The target is a HAD family hydrolase from Chloroflexota.

Target sequence: MIKAIFFDAAGILYTRSGTTEEFANKTLKEKGYATEISVEEMEKQLKLRSKANEGSISHDVYWDQWLSMRKVTDPDQRKMLTAEIVNYSNAIQPMPGAKEALAQLKQKGIPMGIITDTMYPLEWKMRRLEKAGVAEFIDIVACSTDLGAHKPDPLVYSYAIQQAKLTPEETAFVGHLGVELEGAQKAGMTTIAINHDEGTKADFFCNSLLDLPSLSIFQIN

Starting minibinder: MDDSDLSKEEQEELRREFIRAIIEAMQQGDAGEVLKKLGREFNGNRRLRYVVDHLRSEFRQLMYD

Backbone model:
Amino acid sequence: MIKAIFFDAAGILYTRSGTTEEFANKTLKEKGYATEISVEEMEKQLKLRSKANEGSISHDVYWDQWLSMRKVTDPDQRKMLTAEIVNYSNAIQPMPGAKEALAQLKQKGIPMGIITDTMYPLEWKMRRLEKAGVAEFIDIVACSTDLGAHKPDPLVYSYAIQQAKLTPEETAFVGHLGVELEGAQKAGMTTIAINHDEGTKADFFCNSLLDLPSLSIFQIN
Amino acid sequence: MDDSDLSKEEQEELRREFIRAIIEAMQQGDAGEVLKKLGREFNGNRRLRYVVDHLRSEFRQLMYD
């Protein structure tokens, strides 16, 4: 019997019409910058993103380097563009049905939390959850920058399970990325996939958050 | 995930090849479709699964924050 549920945040509880990276590239193209980067530069960018998600560098450092790789050589211009990109990253929309689904789960007496990667302060992530109408339902937070690790590192799942004071088998993880769902499965959590790519493996699959409260694993005898 | 029977050097070379393809797709506007295609074409290939799955995850992290 599942006694606690942990959600990924972005792509599950809230969404955006486009990605922040796509917005940044489009913005640079509109301003006349070349946006092409080498394979080596992309590998560096991926490493920097992982460091930012771990809290080893700030999001300001991440975007400064991202822009520098794309030949935005003026530091004042990089600062201005970073602010524009960050502002776009905060323009989220609630995932349809998120508030209703989490309210139904709360009515069943099921504690809820998040396991989230972010390169931004946790406070900003919590403001996004308020905009999505779900912050009031979140009791436990496993945040990558606070933990110094990001999904699928076992640490983030084990931390969440420990905070719930449950066995791994009494917990569920709701996500959309196969590698992150696999990480939860290896930690002993039940896995539920929503908004996922074809071929994703999980114990359960939902079309939307509104399907969650009706899953057999959440039924009260 | 299955253990890869590719060497570290083979995995790194293959990773760079896929990164080049994704960079080209990003110039066309939506790397998400390229990442889905990689998943479909290579997901069942145990030699490539480790590289493809981890690369897809890294690029998906750029998309979701």

Every structure and every effect on binding described here is a computational prediction, not a measurement.

Does M26S weaken or strengthen the binder's grip on the target? Neither: the predicted grip is essentially unchanged. Met26, in the binder's first helix, rests against the target's Met42, while the small, polar serine finds no lasting partner. That hydrophobic contact appears dispensable, and the starting design stays.

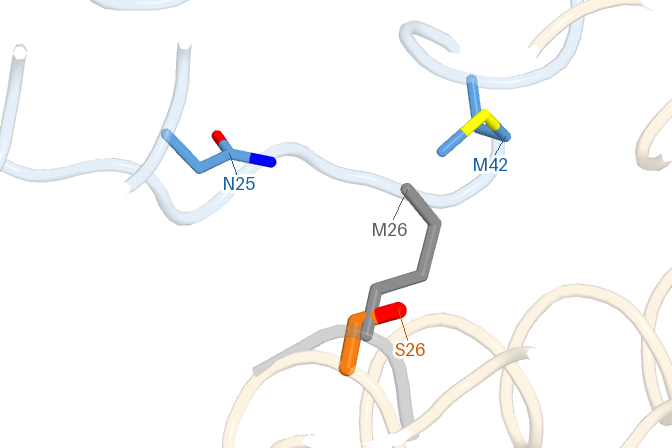
M26S near target Asn25 and Met42, with the old side chain in gray, the new one in orange and target residues in blue. In every panel, a dashed line is a polar contact in that particular model; the text goes by what most predictions agree on, which may be fewer bonds.

Would E58V make the binder better or worse at binding? Worse, by prediction. Glu58 in the third helix lies against target Leu46, whereas valine only grazes target Val179. Nearby, binder Arg56, Phe59 and Gln61 also lose contacts, so the short, branched side chain may disturb how this helix sits.

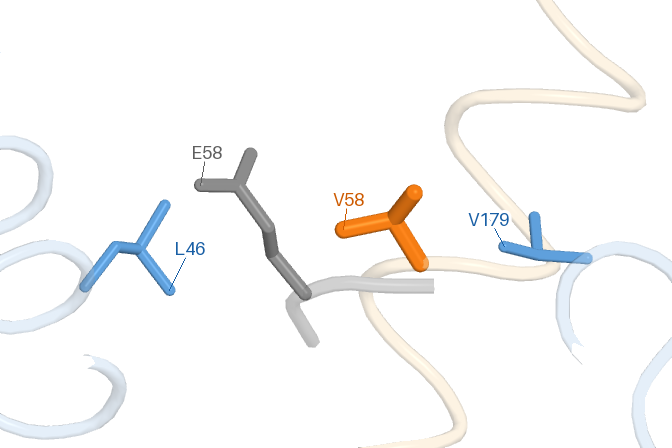
E58V with target Leu46 and Val179.

Does I19E/E58P/L62K weaken the interaction? Yes, the predicted interaction is far weaker, and the binder can no longer be placed reliably. Originally, binder Ile19 meets target Val39, Met42 and Glu43, while binder Leu62 meets target Glu21, Leu46 and Arg49. Putting charges at these hydrophobic positions could be costly, as could a proline within the third helix, but their effects cannot be separated.

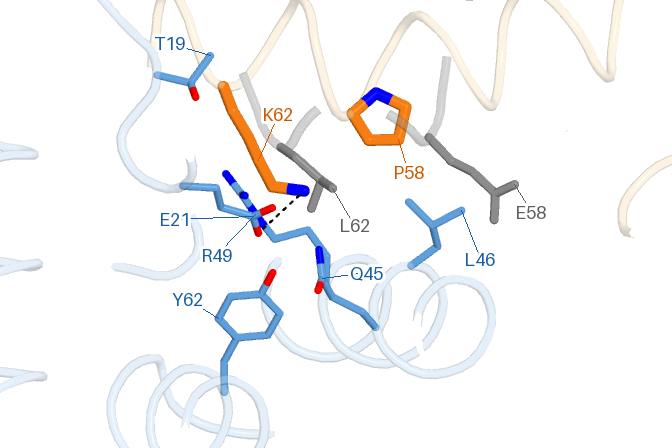
L62K and E58P with target residues including Glu21, Leu46 and Arg49.

Good or bad for binding: R15K/I19W/L62I? Bad, the prediction says. In the first helix, Lys15 lacks the salt bridge that arginine makes to target Glu43, and Trp19 trades target Glu43 for Leu46. Binder Ile62 loses target Glu21. Binder Phe59 also comes away from target Met42 and Leu46, perhaps crowded out by the bulky tryptophan.

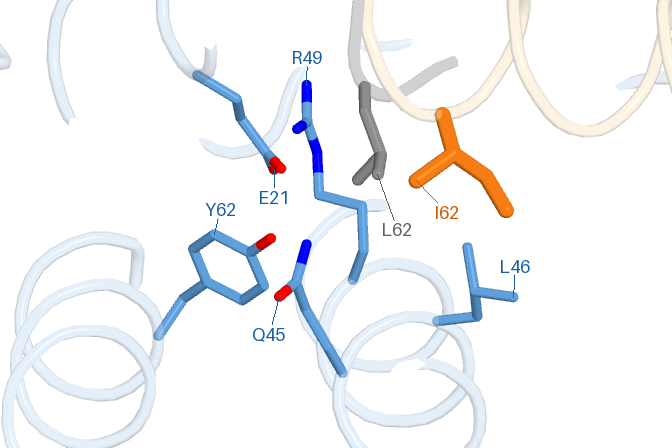
L62I with target Glu21, Gln45, Leu46, Arg49 and Tyr62.

How does binding shift, if at all, with R16A/G32L/N43A? Predicted binding shifts upward, making this the best design so far and the base for what follows. Leu32 gives the second helix a contact with target Thr19 that glycine lacks, and binder Asp30 and Ala31 gain backbone hydrogen bonds to target Glu22. Binder Ala16 gives up most of arginine's packing against target Val39 and Glu43, while Ala43 in the binder's loop remains peripheral. Better seating of the second helix is a plausible cause, though no single mutation can take the credit.

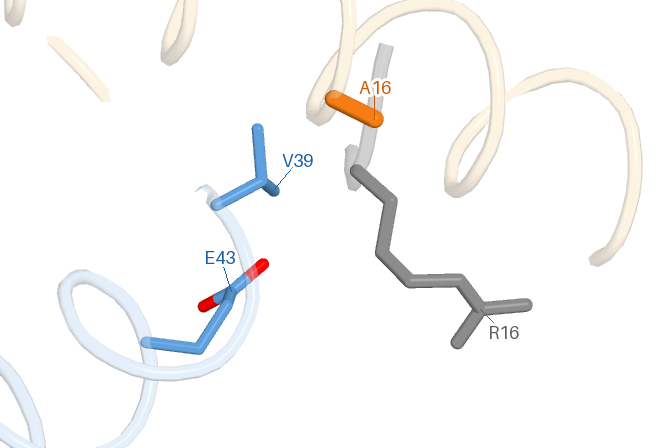
R16A with target Val39 and Glu43.

Does M26Y/G39N/R49D loosen or tighten the grip? It loosens the predicted grip. Binder Met26 now lies against target Glu21, and tyrosine extends to target Glu22 as well. Binder position 39 only brushes target Glu198 either way, and binder position 49 has no stable partner. The contact between binder Leu32 and target Thr19 disappears, possibly because the large ring displaces the second helix.

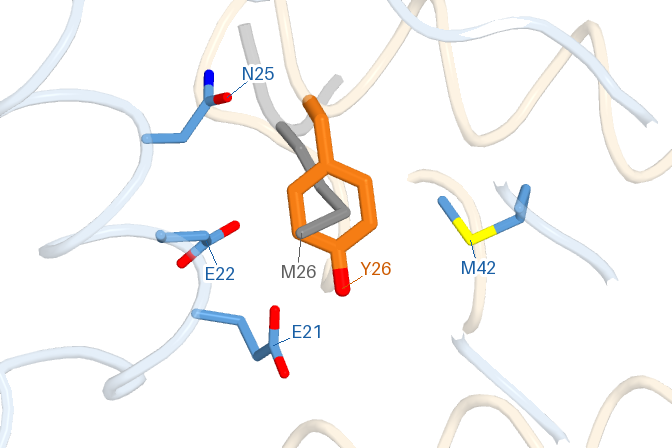
M26Y with target Glu21, Glu22, Asn25 and Met42.

Would Q61I make for a worse binder or a better one? Neither, as modelled. Gln61 in the third helix hydrogen-bonds to target Asn53 and His150. Isoleucine loses both bonds but keeps the backbone hydrogen bond to target Arg49, suggesting that the polar side chain adds little overall.

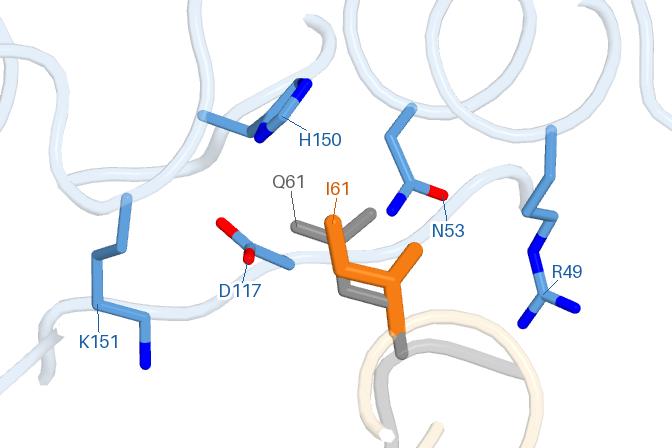
Q61I with target residues including Arg49, Asn53 and His150.

Does R56Q weaken the interaction? No, the computed interaction is essentially unaffected. Arg56 in the third helix forms a salt bridge with target Asp197, which the neutral glutamine only skims. The charge pair may gain little over what each partner gets from water.

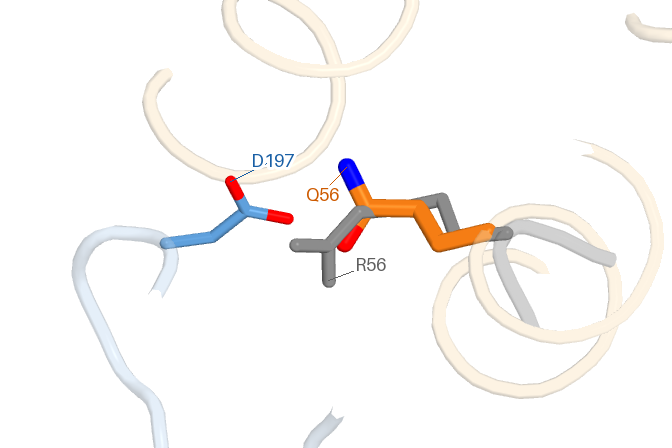
R56Q with target Asp197.

Is M63S good or bad for binding? Bad, in the prediction. Met63, at the end of the third helix, leans on target Thr19, which serine hardly reaches. The binder's terminal Asp65 also rearranges, exchanging bonds to target Tyr14 and Arg16 for salt bridges to target Lys125 and Arg128. The long, nonpolar methionine may help position the tail.

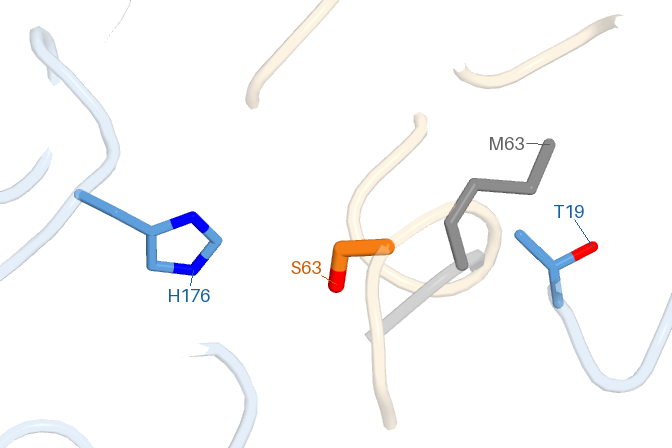
M63S with target Thr19 and His176.

Which way, if any, does binding move with D30N/R40K/R56N? Predicted binding stays about level. Binder Asn30 keeps the backbone hydrogen bond to target Glu22, and binder Lys40 adds a salt bridge to the existing contact with target Glu198. Meanwhile, binder Asn56 lets go of target Asp197, and binder Leu32 of target Thr19. These changes may cancel out, or each may be minor.

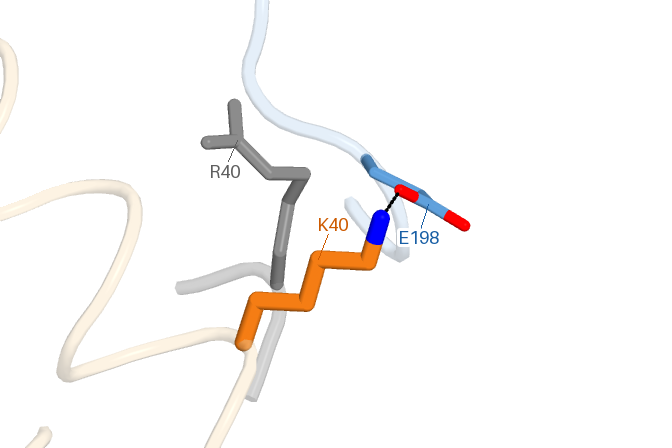
R40K with target Glu198.

Does R20N/A31R/L62V strengthen or weaken the grip? It greatly weakens the predicted grip, leaving no trustworthy bound arrangement. Beforehand, binder Arg20 touches target Val39, binder Ala31 has a backbone hydrogen bond with target Glu22, and binder Leu62 sits among target Glu21, Leu46 and Arg49. Valine may be too short or the new arginine too large, but the contacts cannot settle the cause.

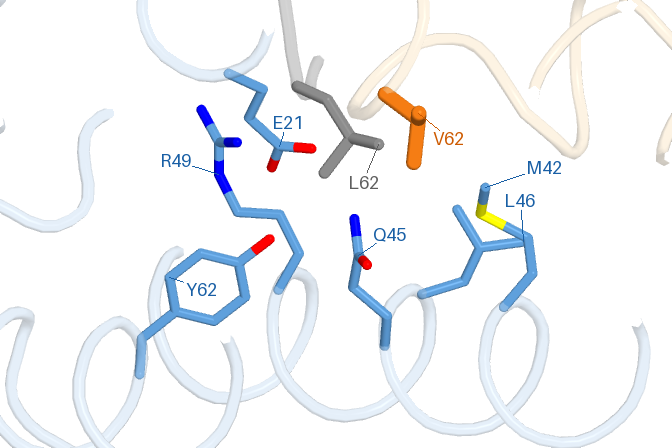
L62V with target residues including Glu21, Leu46 and Arg49.

Would A16M/D30H/R56L leave binding better or worse? Neither, according to the prediction. Binder Met16 makes fuller contact with target Val39 than alanine does, binder His30 preserves the backbone bond to target Glu22, and binder Leu56 loses target Asp197. Once again, that salt bridge looks optional.

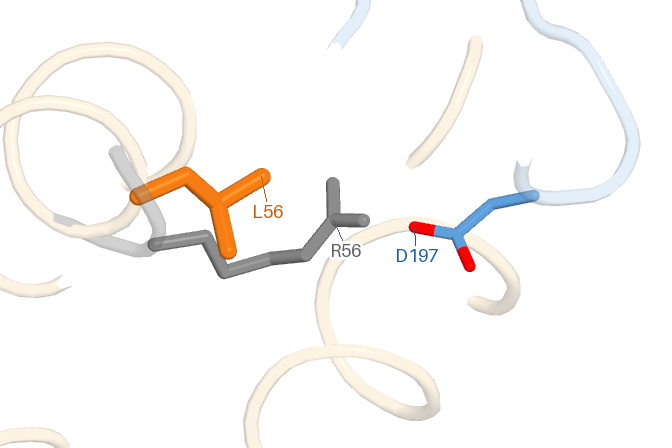
R56L with target Asp197.

Does Q27S/D30I/Y64S weaken the interaction? Yes, it is predicted to. Binder Ser27 loses glutamine's hydrogen bonds to target Lys29 and Thr35, and binder Ile30 loses the backbone bond to target Glu22. In the binder's tail, Tyr64 nestles against target Ala10, Gly11 and His176, whereas serine makes only glancing contacts. Any of these losses could contribute.

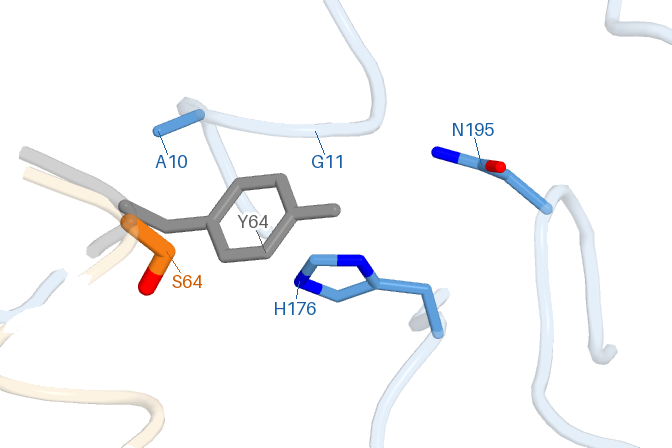
Y64S with target Ala10, Gly11, His176 and Asn195.

Good or bad for binding: R40K/S57H/L62I? Neither, as computed. In the third helix, Ser57 touches only target Val179, while histidine also reaches target Leu177 and hydrogen-bonds to target Glu180. Binder Lys40 stays on target Glu198, and binder Ile62 holds target Leu46 and Arg49 but loses Glu21. Isoleucine is tolerated in this company, hinting that the earlier setback with R15K/I19W/L62I owes more to its other mutations.

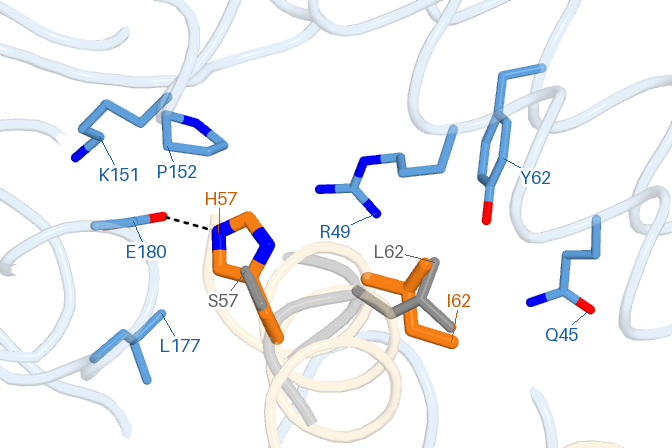
L62I and S57H with target residues including Arg49, Leu177 and Glu180.

How does binding shift, if at all, with M26I? It shifts upward in the prediction, and this variant becomes the best design so far. Binder Ile26 keeps methionine's contact with target Glu21 and adds target Asn25, to which binder Gln27 now hydrogen-bonds while losing a bond to the backbone of target Thr35. Binder Met63 also gains target Glu21, and binder Asp65 gains target Ser89. A compact hydrophobic side chain seems to fit this target helix more snugly than methionine, serine or tyrosine.

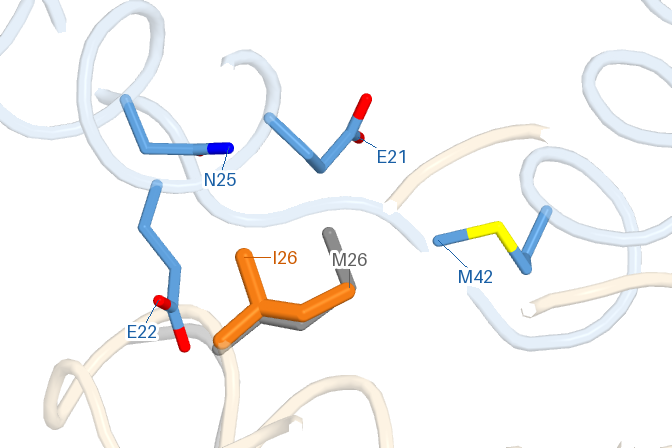
M26I with target Glu21, Glu22, Asn25 and Met42.

Does S57H on its own tighten or loosen the grip? Neither: the modelled grip is much the same, so serine stays. Histidine again adds target Leu177 and Glu180 to the contact with Val179, but binder Lys36, Gln61 and Asp65 each lose a contact, which may offset the gain.

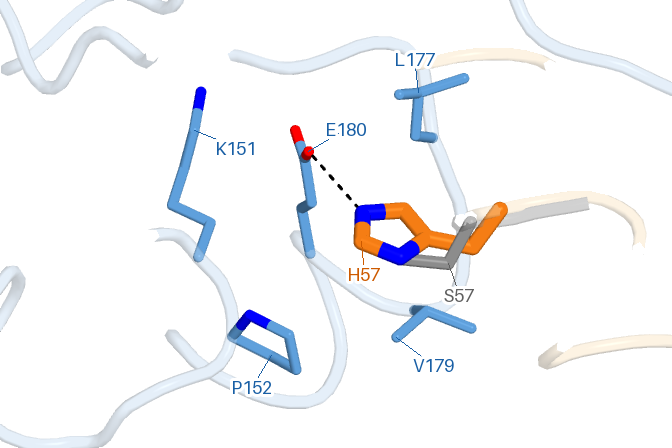
S57H with target residues including Leu177, Val179 and Glu180.

Would L32I/R40Y/Y64M make binding worse or better? Far worse, by prediction. Binder Ile32 and Tyr40 retain the contacts with target Thr19 and Glu198, respectively. Binder Met64 keeps target Ala10 and His176 but loses Gly11, and binder Asp65 loses its hydrogen bond to target Ser89. The missing aromatic ring at position 64 may matter, but these modest changes do not explain so large a drop.

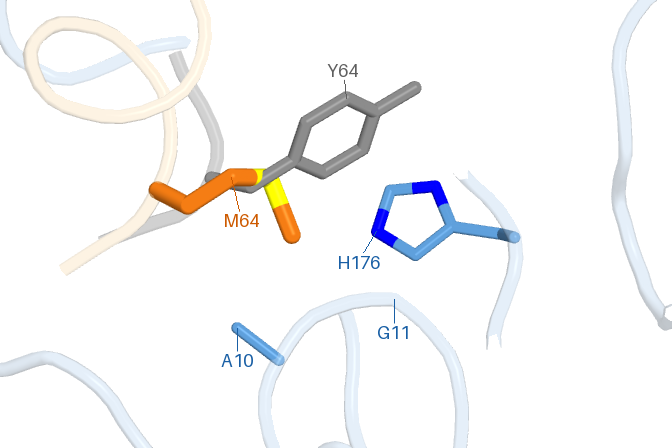
Y64M with target Ala10, Gly11 and His176.

The best design overall carries R16A/M26I/G32L/N43A. It is predicted to bind far better than the starting design, with a confidently modelled interface.

Final sequence: MDDSDLSKEEQEELRAEFIRAIIEAIQQGDALEVLKKLGREFAGNRRLRYVVDHLRSEFRQLMYD

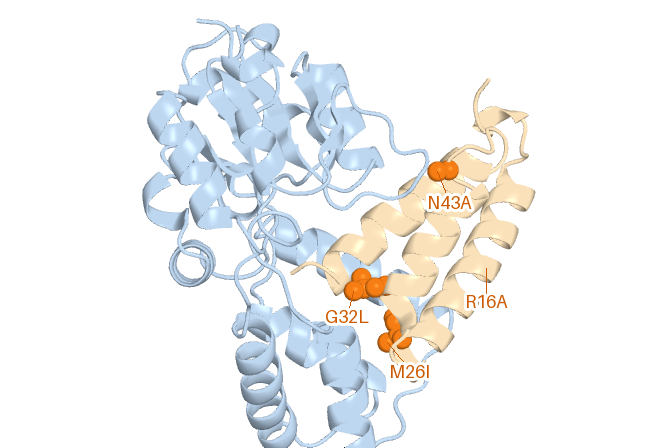
The final complex, with the target in pale blue, the binder in pale orange and side chains that differ from the start as orange spheres.

So what does this target want from a binder? The predictions favor hydrophobic side chains against the target helix bearing Val39, Met42 and Leu46, supplied by binder Ile19, Ile23, Phe59 and Leu62. They also favor isoleucine at binder position 26, against target Glu21 and Asn25, and a long nonpolar residue such as methionine at 63, against target Thr19. Single mutations support both choices, along with glutamate over valine at binder position 58.

Evidence from combined mutations is less direct. On the binder, it points toward Leu32 together with Ala16 and Ala43, a hydrogen-bonding Gln27, backbone bonds from positions 30 and 31 to target Glu22, and an aromatic Tyr64 beside target Ala10, Gly11 and His176. Binder positions 56, 57 and 61 are more forgiving, since adding or removing polar contacts there hardly changes predicted binding.

The predictions disfavor combinations that put charge at binder positions 19 and 62, proline in the third helix, bulky rings at 19 or 26, valine at 62, or a nonaromatic residue at 64. Overall, they favor a well-fitted side chain over one that merely adds contacts.